Designing a nanobody against an Orrella dioscoreae tail fiber assembly protein

A tryptophan in a loop near the C-terminus stood out in this otherwise helical site, where alanines and leucines lay among charged side chains. The target was a tail fiber assembly protein from Orrella dioscoreae, possibly a single domain of it, and the binder was a nanobody. All structures and binding outcomes here were predicted by computation, and none was measured.

Target sequence: MVADADRQALLADAALRIAPLQDAVDLGTATEEETAKLLAWKRYRVELNRIEQQDGYPRTIGWPTPPA

Starting nanobody: DVQLVESGGGLVQAGGSLRLSCAASGFNFEDNRMYWGRQAPGKGREWVSGITPKDGRTAYASSVKGRFTISRDNAKNTLYLQMNNLKPEDTALYYCVKINRASDPAEIDLDALAYWGQGTQVTVSS

Residues are numbered sequentially along each chain, not by an antibody scheme. In the starting model, the nanobody's CDR1 and CDR2 covered the target from A12 to P20, CDR3 met D6, A9, D13 and the loop tryptophan W63, and framework residues W47 and W116 lay against the stretch from A5 to A15. Each round tested one nanobody mutation against the incumbent, the best design up to that point.

Round 1. The R33W variant was predicted to bind less favorably than the incumbent. R33, in CDR1, had formed a salt bridge with target D13 and rested against L16, although it also sat near the like charge of R17. Tryptophan offered more surface for the leucine but gave up the ion pair, and the variant could not be placed with confidence.

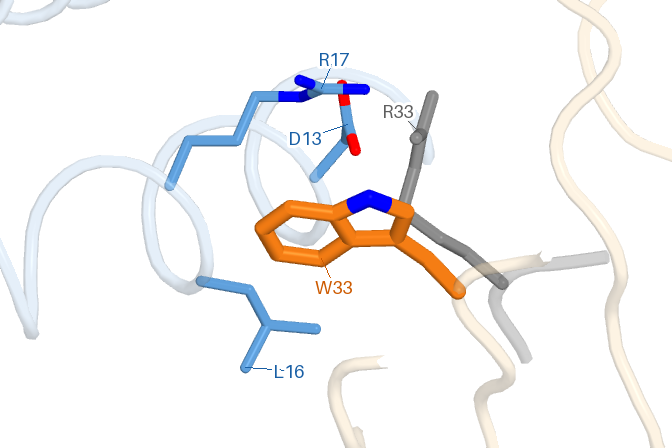
R33W beside target D13, L16 and R17, with the old side chain in gray, the new one in orange and target residues in blue. Here and below, any dashes link polar atoms that lie close in one sampled model; a bond that most other predictions lack is treated as absent in the text.

Round 2. The complex bearing L113D was predicted to be looser than the incumbent's. This CDR3 leucine had leaned on target D6 and W63 and shared a backbone hydrogen bond with D6. No reliable pose emerged for the aspartate, which presumably took a nonpolar partner from W63 while bringing negative charge up to D6.

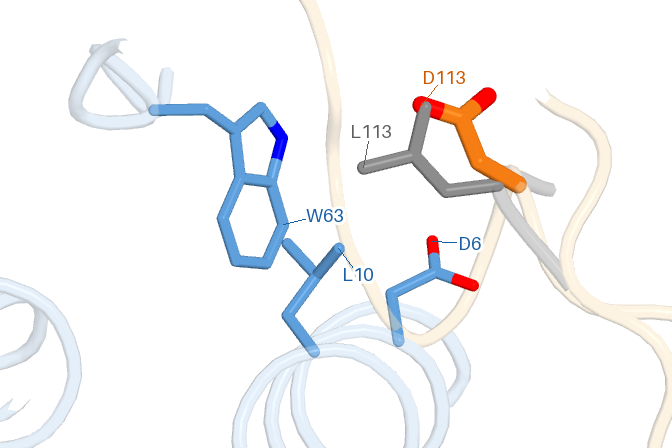
L113D laid onto the earlier design's pose, with target D6, L10 and W63.

Round 3. With A114K, the nanobody's modelled engagement of the target was impaired. A114, also in CDR3, had made a backbone hydrogen bond with target D6. A lysine might in principle have paired with that aspartate, but the binding mode became uncertain, perhaps because a long side chain fitted poorly where the loop ran so close to the helix.

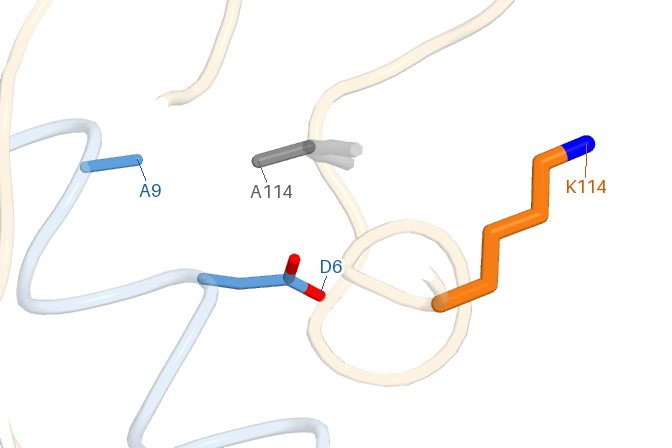
A114K laid onto the earlier design's pose, with target D6 and A9.

Round 4. Y35F was a setback for predicted binding. Y35, in CDR1, had lain against target A12, D13 and L16 and hydrogen-bonded to D13. Phenylalanine kept the ring and removed only the hydroxyl, yet the model no longer settled on a pose. That suggested the hydroxyl mattered, as one would expect beside a carboxylate that needs polar partners.

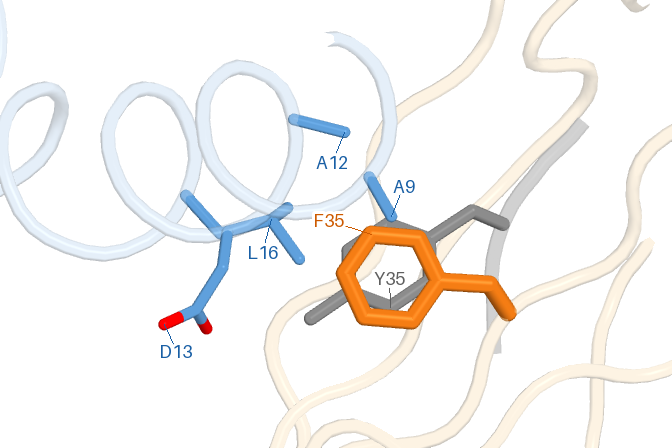
Y35F with target A9, A12, D13 and L16.

Round 5. The R33L variant was computed to bind less favorably than the incumbent. Leucine could plausibly have replaced the arginine's contact with target L16, but not its salt bridge to D13. The complex was poorly defined, consistent with a nonpolar side chain being a bad neighbor for the charges of D13 and R17.

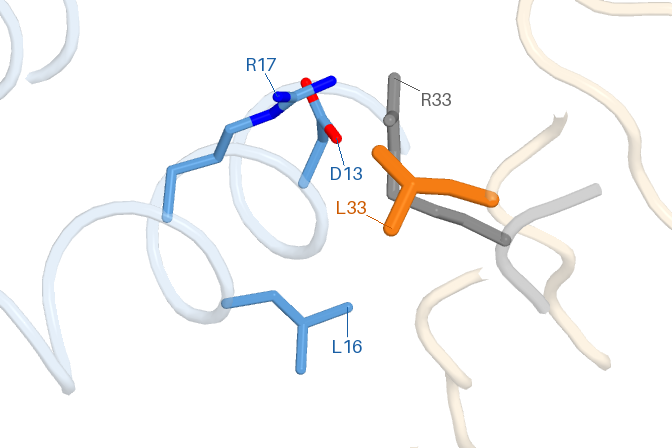
R33L with target D13, L16 and R17.

Round 6. R33Y likewise gave a complex predicted to be looser, with no dependable placement on the target. Tyrosine can donate a hydrogen bond, but its hydroxyl was apparently no substitute for the arginine's charge next to target D13. The starting design remained the incumbent.

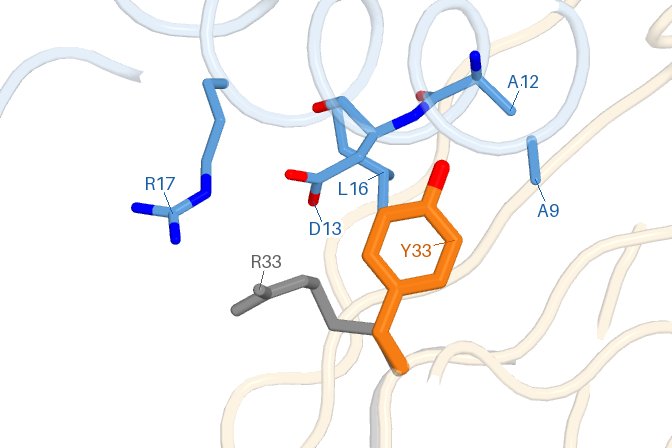
R33Y laid onto the earlier design's pose, with target A9, A12, D13, L16 and R17.

Round 7. A59T weakened the computed engagement with the target. A59, in CDR2, had sat on target A15 and L16, a nonpolar patch of the helix. The threonine variant yielded no trustworthy pose, possibly because its hydroxyl faced side chains that could not hydrogen-bond to it.

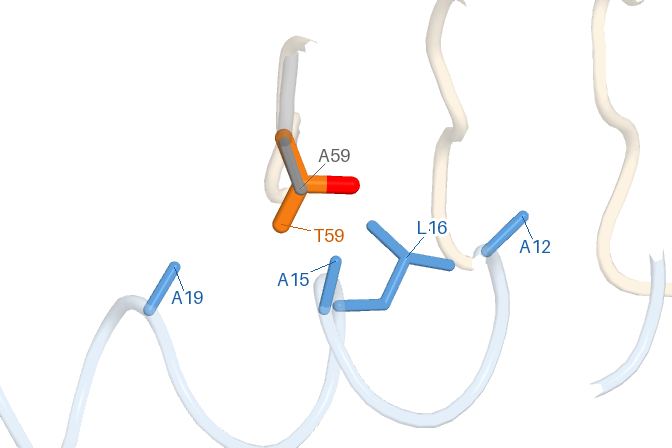
A59T laid onto the earlier design's pose, with target A12, A15, L16 and A19.

Round 8. R33D improved predicted binding and became the incumbent. Reversing the charge swapped partners on the target: arginine had paired with D13 and sat uneasily near R17, whereas aspartate formed a salt bridge with R17 and sat near the like charge of D13. Contact with L16 was kept. The nanobody's R57 also came close to R17, another like-charge approach. Pairing with R17 seemed to be worth these costs, though the contacts alone did not show why.

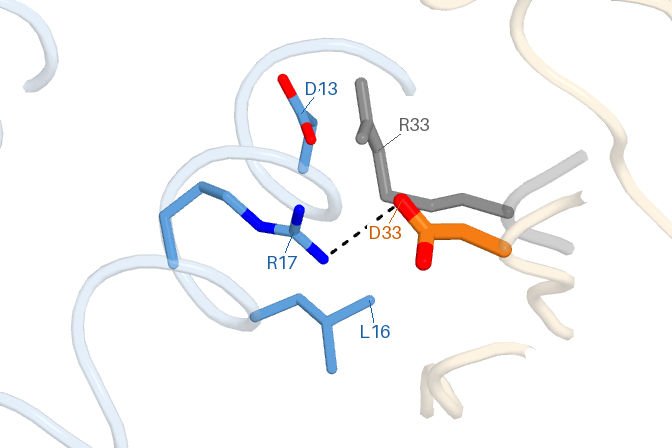
R33D with target D13, L16 and R17.

Round 9. The A112W variant was predicted to bind about as favorably as the incumbent and was not kept. Neither alanine nor tryptophan at this CDR3 position held a steady contact with the target, so the extra bulk had little to act on. Nearby, the nanobody's L113 picked up target L10 while its W116 lost contact with Q8, with no evident net effect.

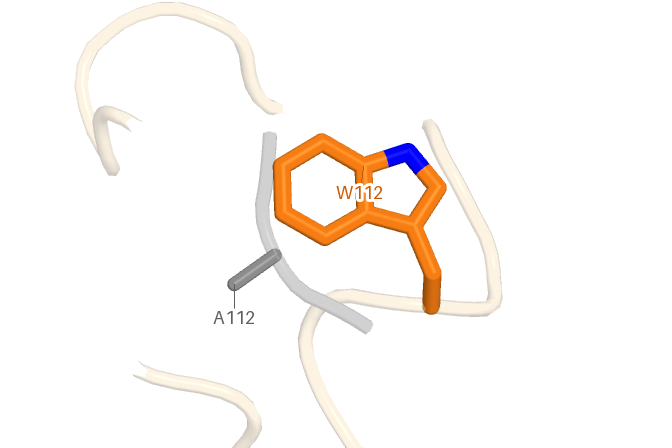
A112W, with the old binder laid onto the new pose and no target residue near enough to draw.

Round 10. The complex bearing T52L was predicted to be far looser. T52, in CDR2, had rested on target L16. Setting one leucine against another is often favorable, but here no convincing pose survived. Nanobody residues 33, 35 and 59 already surrounded L16, so there may have been no room for a longer side chain.

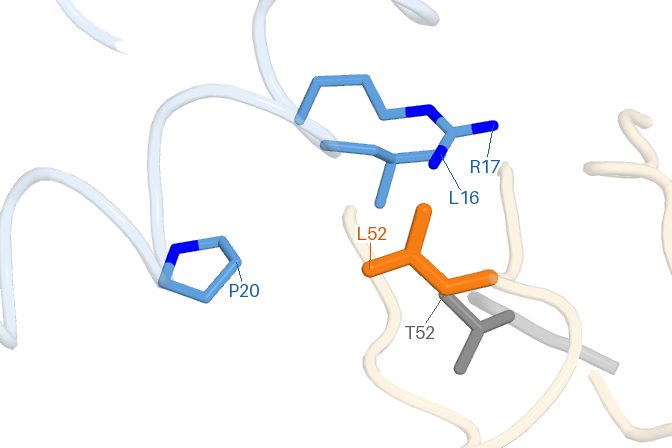
T52L with target L16, R17 and P20.

Round 11. Y35R severely impaired modelled engagement and left the nanobody's placement unresolved. Arginine could in principle have paired with target D13, but it removed the ring that had covered A12 and L16. Taken with Y35F, this implied that the position needed both the aromatic face and the hydroxyl of tyrosine.

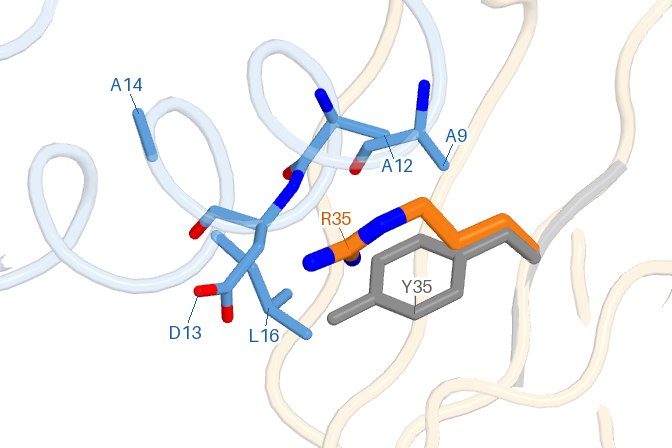
Y35R laid onto the earlier design's pose, with target A9, A12, D13, A14 and L16.

Round 12. D33F was a major setback for predicted binding. It relieved the like-charge approach to target D13 but sacrificed the salt bridge to R17, and no well-defined complex was found. Tryptophan, leucine, tyrosine and phenylalanine had now all fared badly here, suggesting that the position needed a charged partner for one of the flanking target residues more than extra cover for L16.

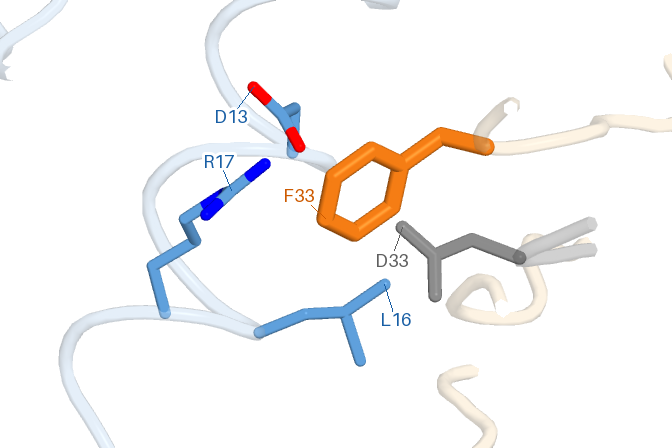
D33F with target D13, L16 and R17.

Round 13. The I99L variant was predicted to bind more favorably and was carried forward. In the incumbent, this CDR3 isoleucine touched only target A9, having lost the contact with D13 seen in the starting model. Leucine reached both. The two side chains are isomers, so the gain probably came from shape, with the branch one carbon farther out fitting the helix surface better.

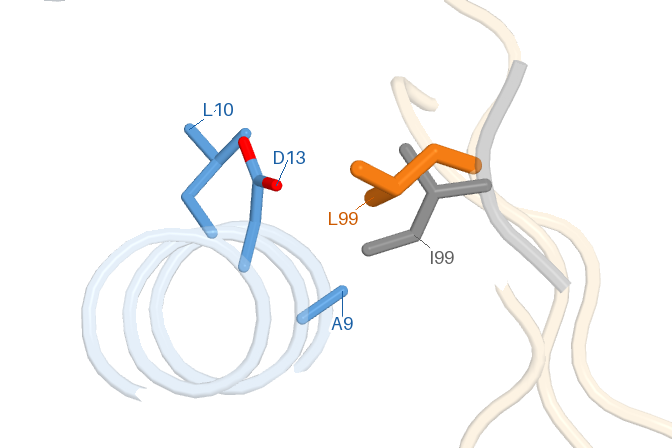
I99L with target A9, L10 and D13.

Round 14. The complex bearing A59V was predicted to be tighter, and it became the new incumbent. Valine sat on the same target residues as alanine, A15 and L16, presumably filling the space more fully, and the nanobody's R57 gained a hydrogen bond to the backbone of L16. Valine is nearly the shape of threonine, so the contrast with round 7 pointed to polarity as threonine's problem, although the two were tested in different backgrounds.

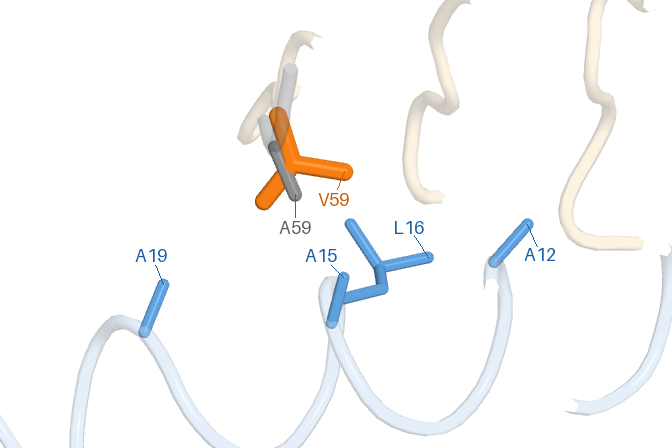
A59V with target A12, A15, L16 and A19.

Round 15. With T58R, computed engagement was impaired. T58, in CDR2, had only grazed target L16, and the arginine found no lasting partner. Its neighbor R57, however, lost the hydrogen bond to the L16 backbone. The cost therefore looked indirect, perhaps a small shift of the loop.

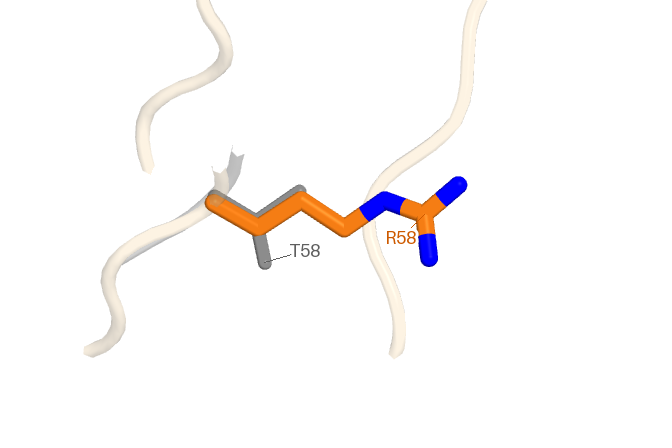
T58R, with no target residue near enough to draw.

Round 16. A112D was a large setback for predicted binding. In this incumbent, A112 just brushed target V2 and D6, and with aspartate there the pose became unreliable. Since tryptophan had been tolerated earlier, size was an unlikely cause. Repulsion from D6 was the more plausible one.

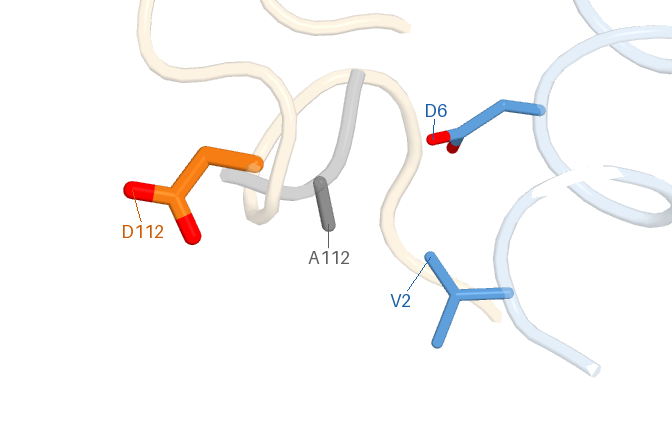
A112D laid onto the earlier design's pose, with target V2 and D6.

Round 17. The A114D variant was expected to bind less favorably than the incumbent. Where alanine had made a backbone hydrogen bond with target D6, aspartate pressed against D6 and A9, bringing like charges together, and the neighboring L113 lost its own backbone bond to D6. The nanobody's R101 gained a salt bridge to D13 but also approached the positive R17. With lysine unfavorable too, this position seemed to need a small, uncharged residue.

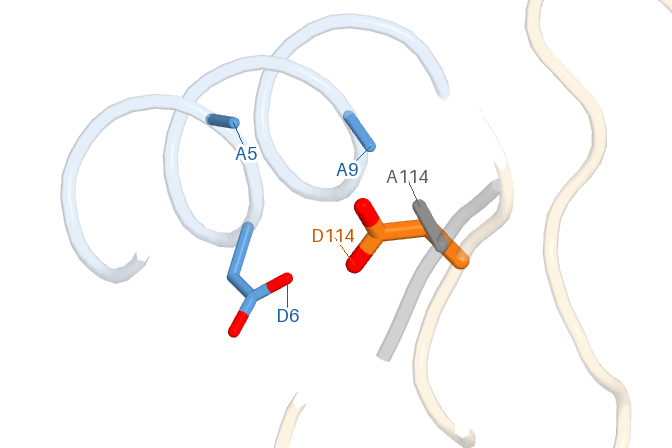
A114D with target A5, D6 and A9.

Round 18. L99Y gave a complex predicted to be far looser. The tyrosine kept contact with target D13 but traded A9 for L10, and distant contacts changed with it. The nanobody's R57 left the L16 backbone and the vicinity of R17 to pair with target D23, and L113 lost its backbone bond to D6. R101 again paired with D13 while nearing R17. The larger ring had apparently shifted the nanobody on the helix, and new salt bridges did not make up for it.

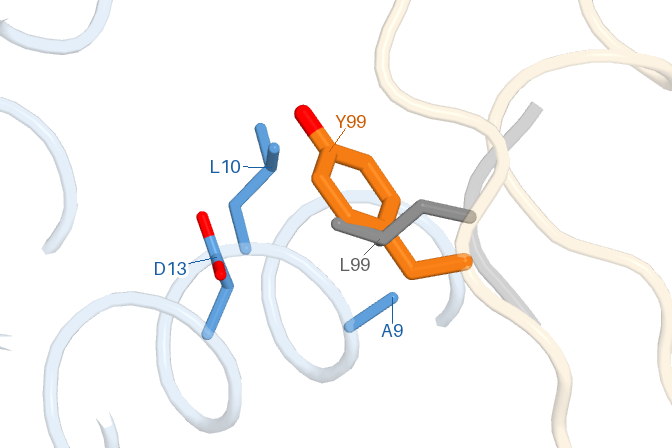
L99Y with target A9, L10 and D13.

Round 19. A112S left modelled engagement essentially preserved, and the incumbent stayed. Serine skimmed target V2 and D6 just as alanine had. A small polar group was thus acceptable at this edge of the interface, supporting the idea that aspartate's charge had been the trouble.

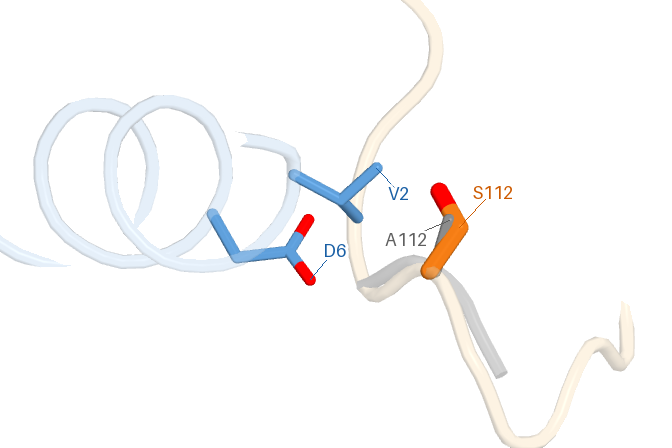
A112S with target V2 and D6.

The best design overall was the one from round 14, carrying R33D, I99L and A59V. It was predicted to bind far better than the starting nanobody, with a confidently modelled interface.

Final nanobody: DVQLVESGGGLVQAGGSLRLSCAASGFNFEDNDMYWGRQAPGKGREWVSGITPKDGRTVYASSVKGRFTISRDNAKNTLYLQMNNLKPEDTALYYCVKLNRASDPAEIDLDALAYWGQGTQVTVSS

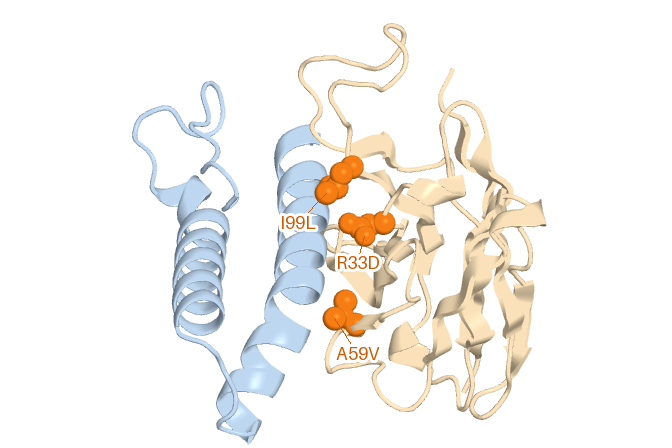
The whole final complex, with the target in pale blue, the nanobody in pale orange and side chains that differ from the start as orange spheres.

At the center of the site, the predictions favored a close fit around target L16 with polar partners for D13 and R17. On the nanobody, that meant aspartate at 33 to pair with R17, tyrosine at 35 to cover A12 and L16 while bonding to D13, and the compact threonine at 52. Modest aliphatic side chains did best nearby, with valine at 59 over A15 and L16 and leucine at 99 over A9 and D13. R57, supported by an unchanged T58, bonded to the L16 backbone and lay on P20.

Toward the target's N-terminus, the models favored leucine at 113 against W63 and alanine at 114, both making backbone hydrogen bonds with D6, while position 112 accepted the uncharged residues tried. The framework contributed as well, with R45 at target D4 and A5, W47 along Q8, L11, A12 and A15, and W116 on A5 and Q8, though none of these was mutated. The predictions argued against negative charge at 112 through 114, lysine at 114, large neutral side chains at 33, a hydroxyl at 59, extra bulk at 52 or 99, and giving up either the ring or the hydroxyl of Y35.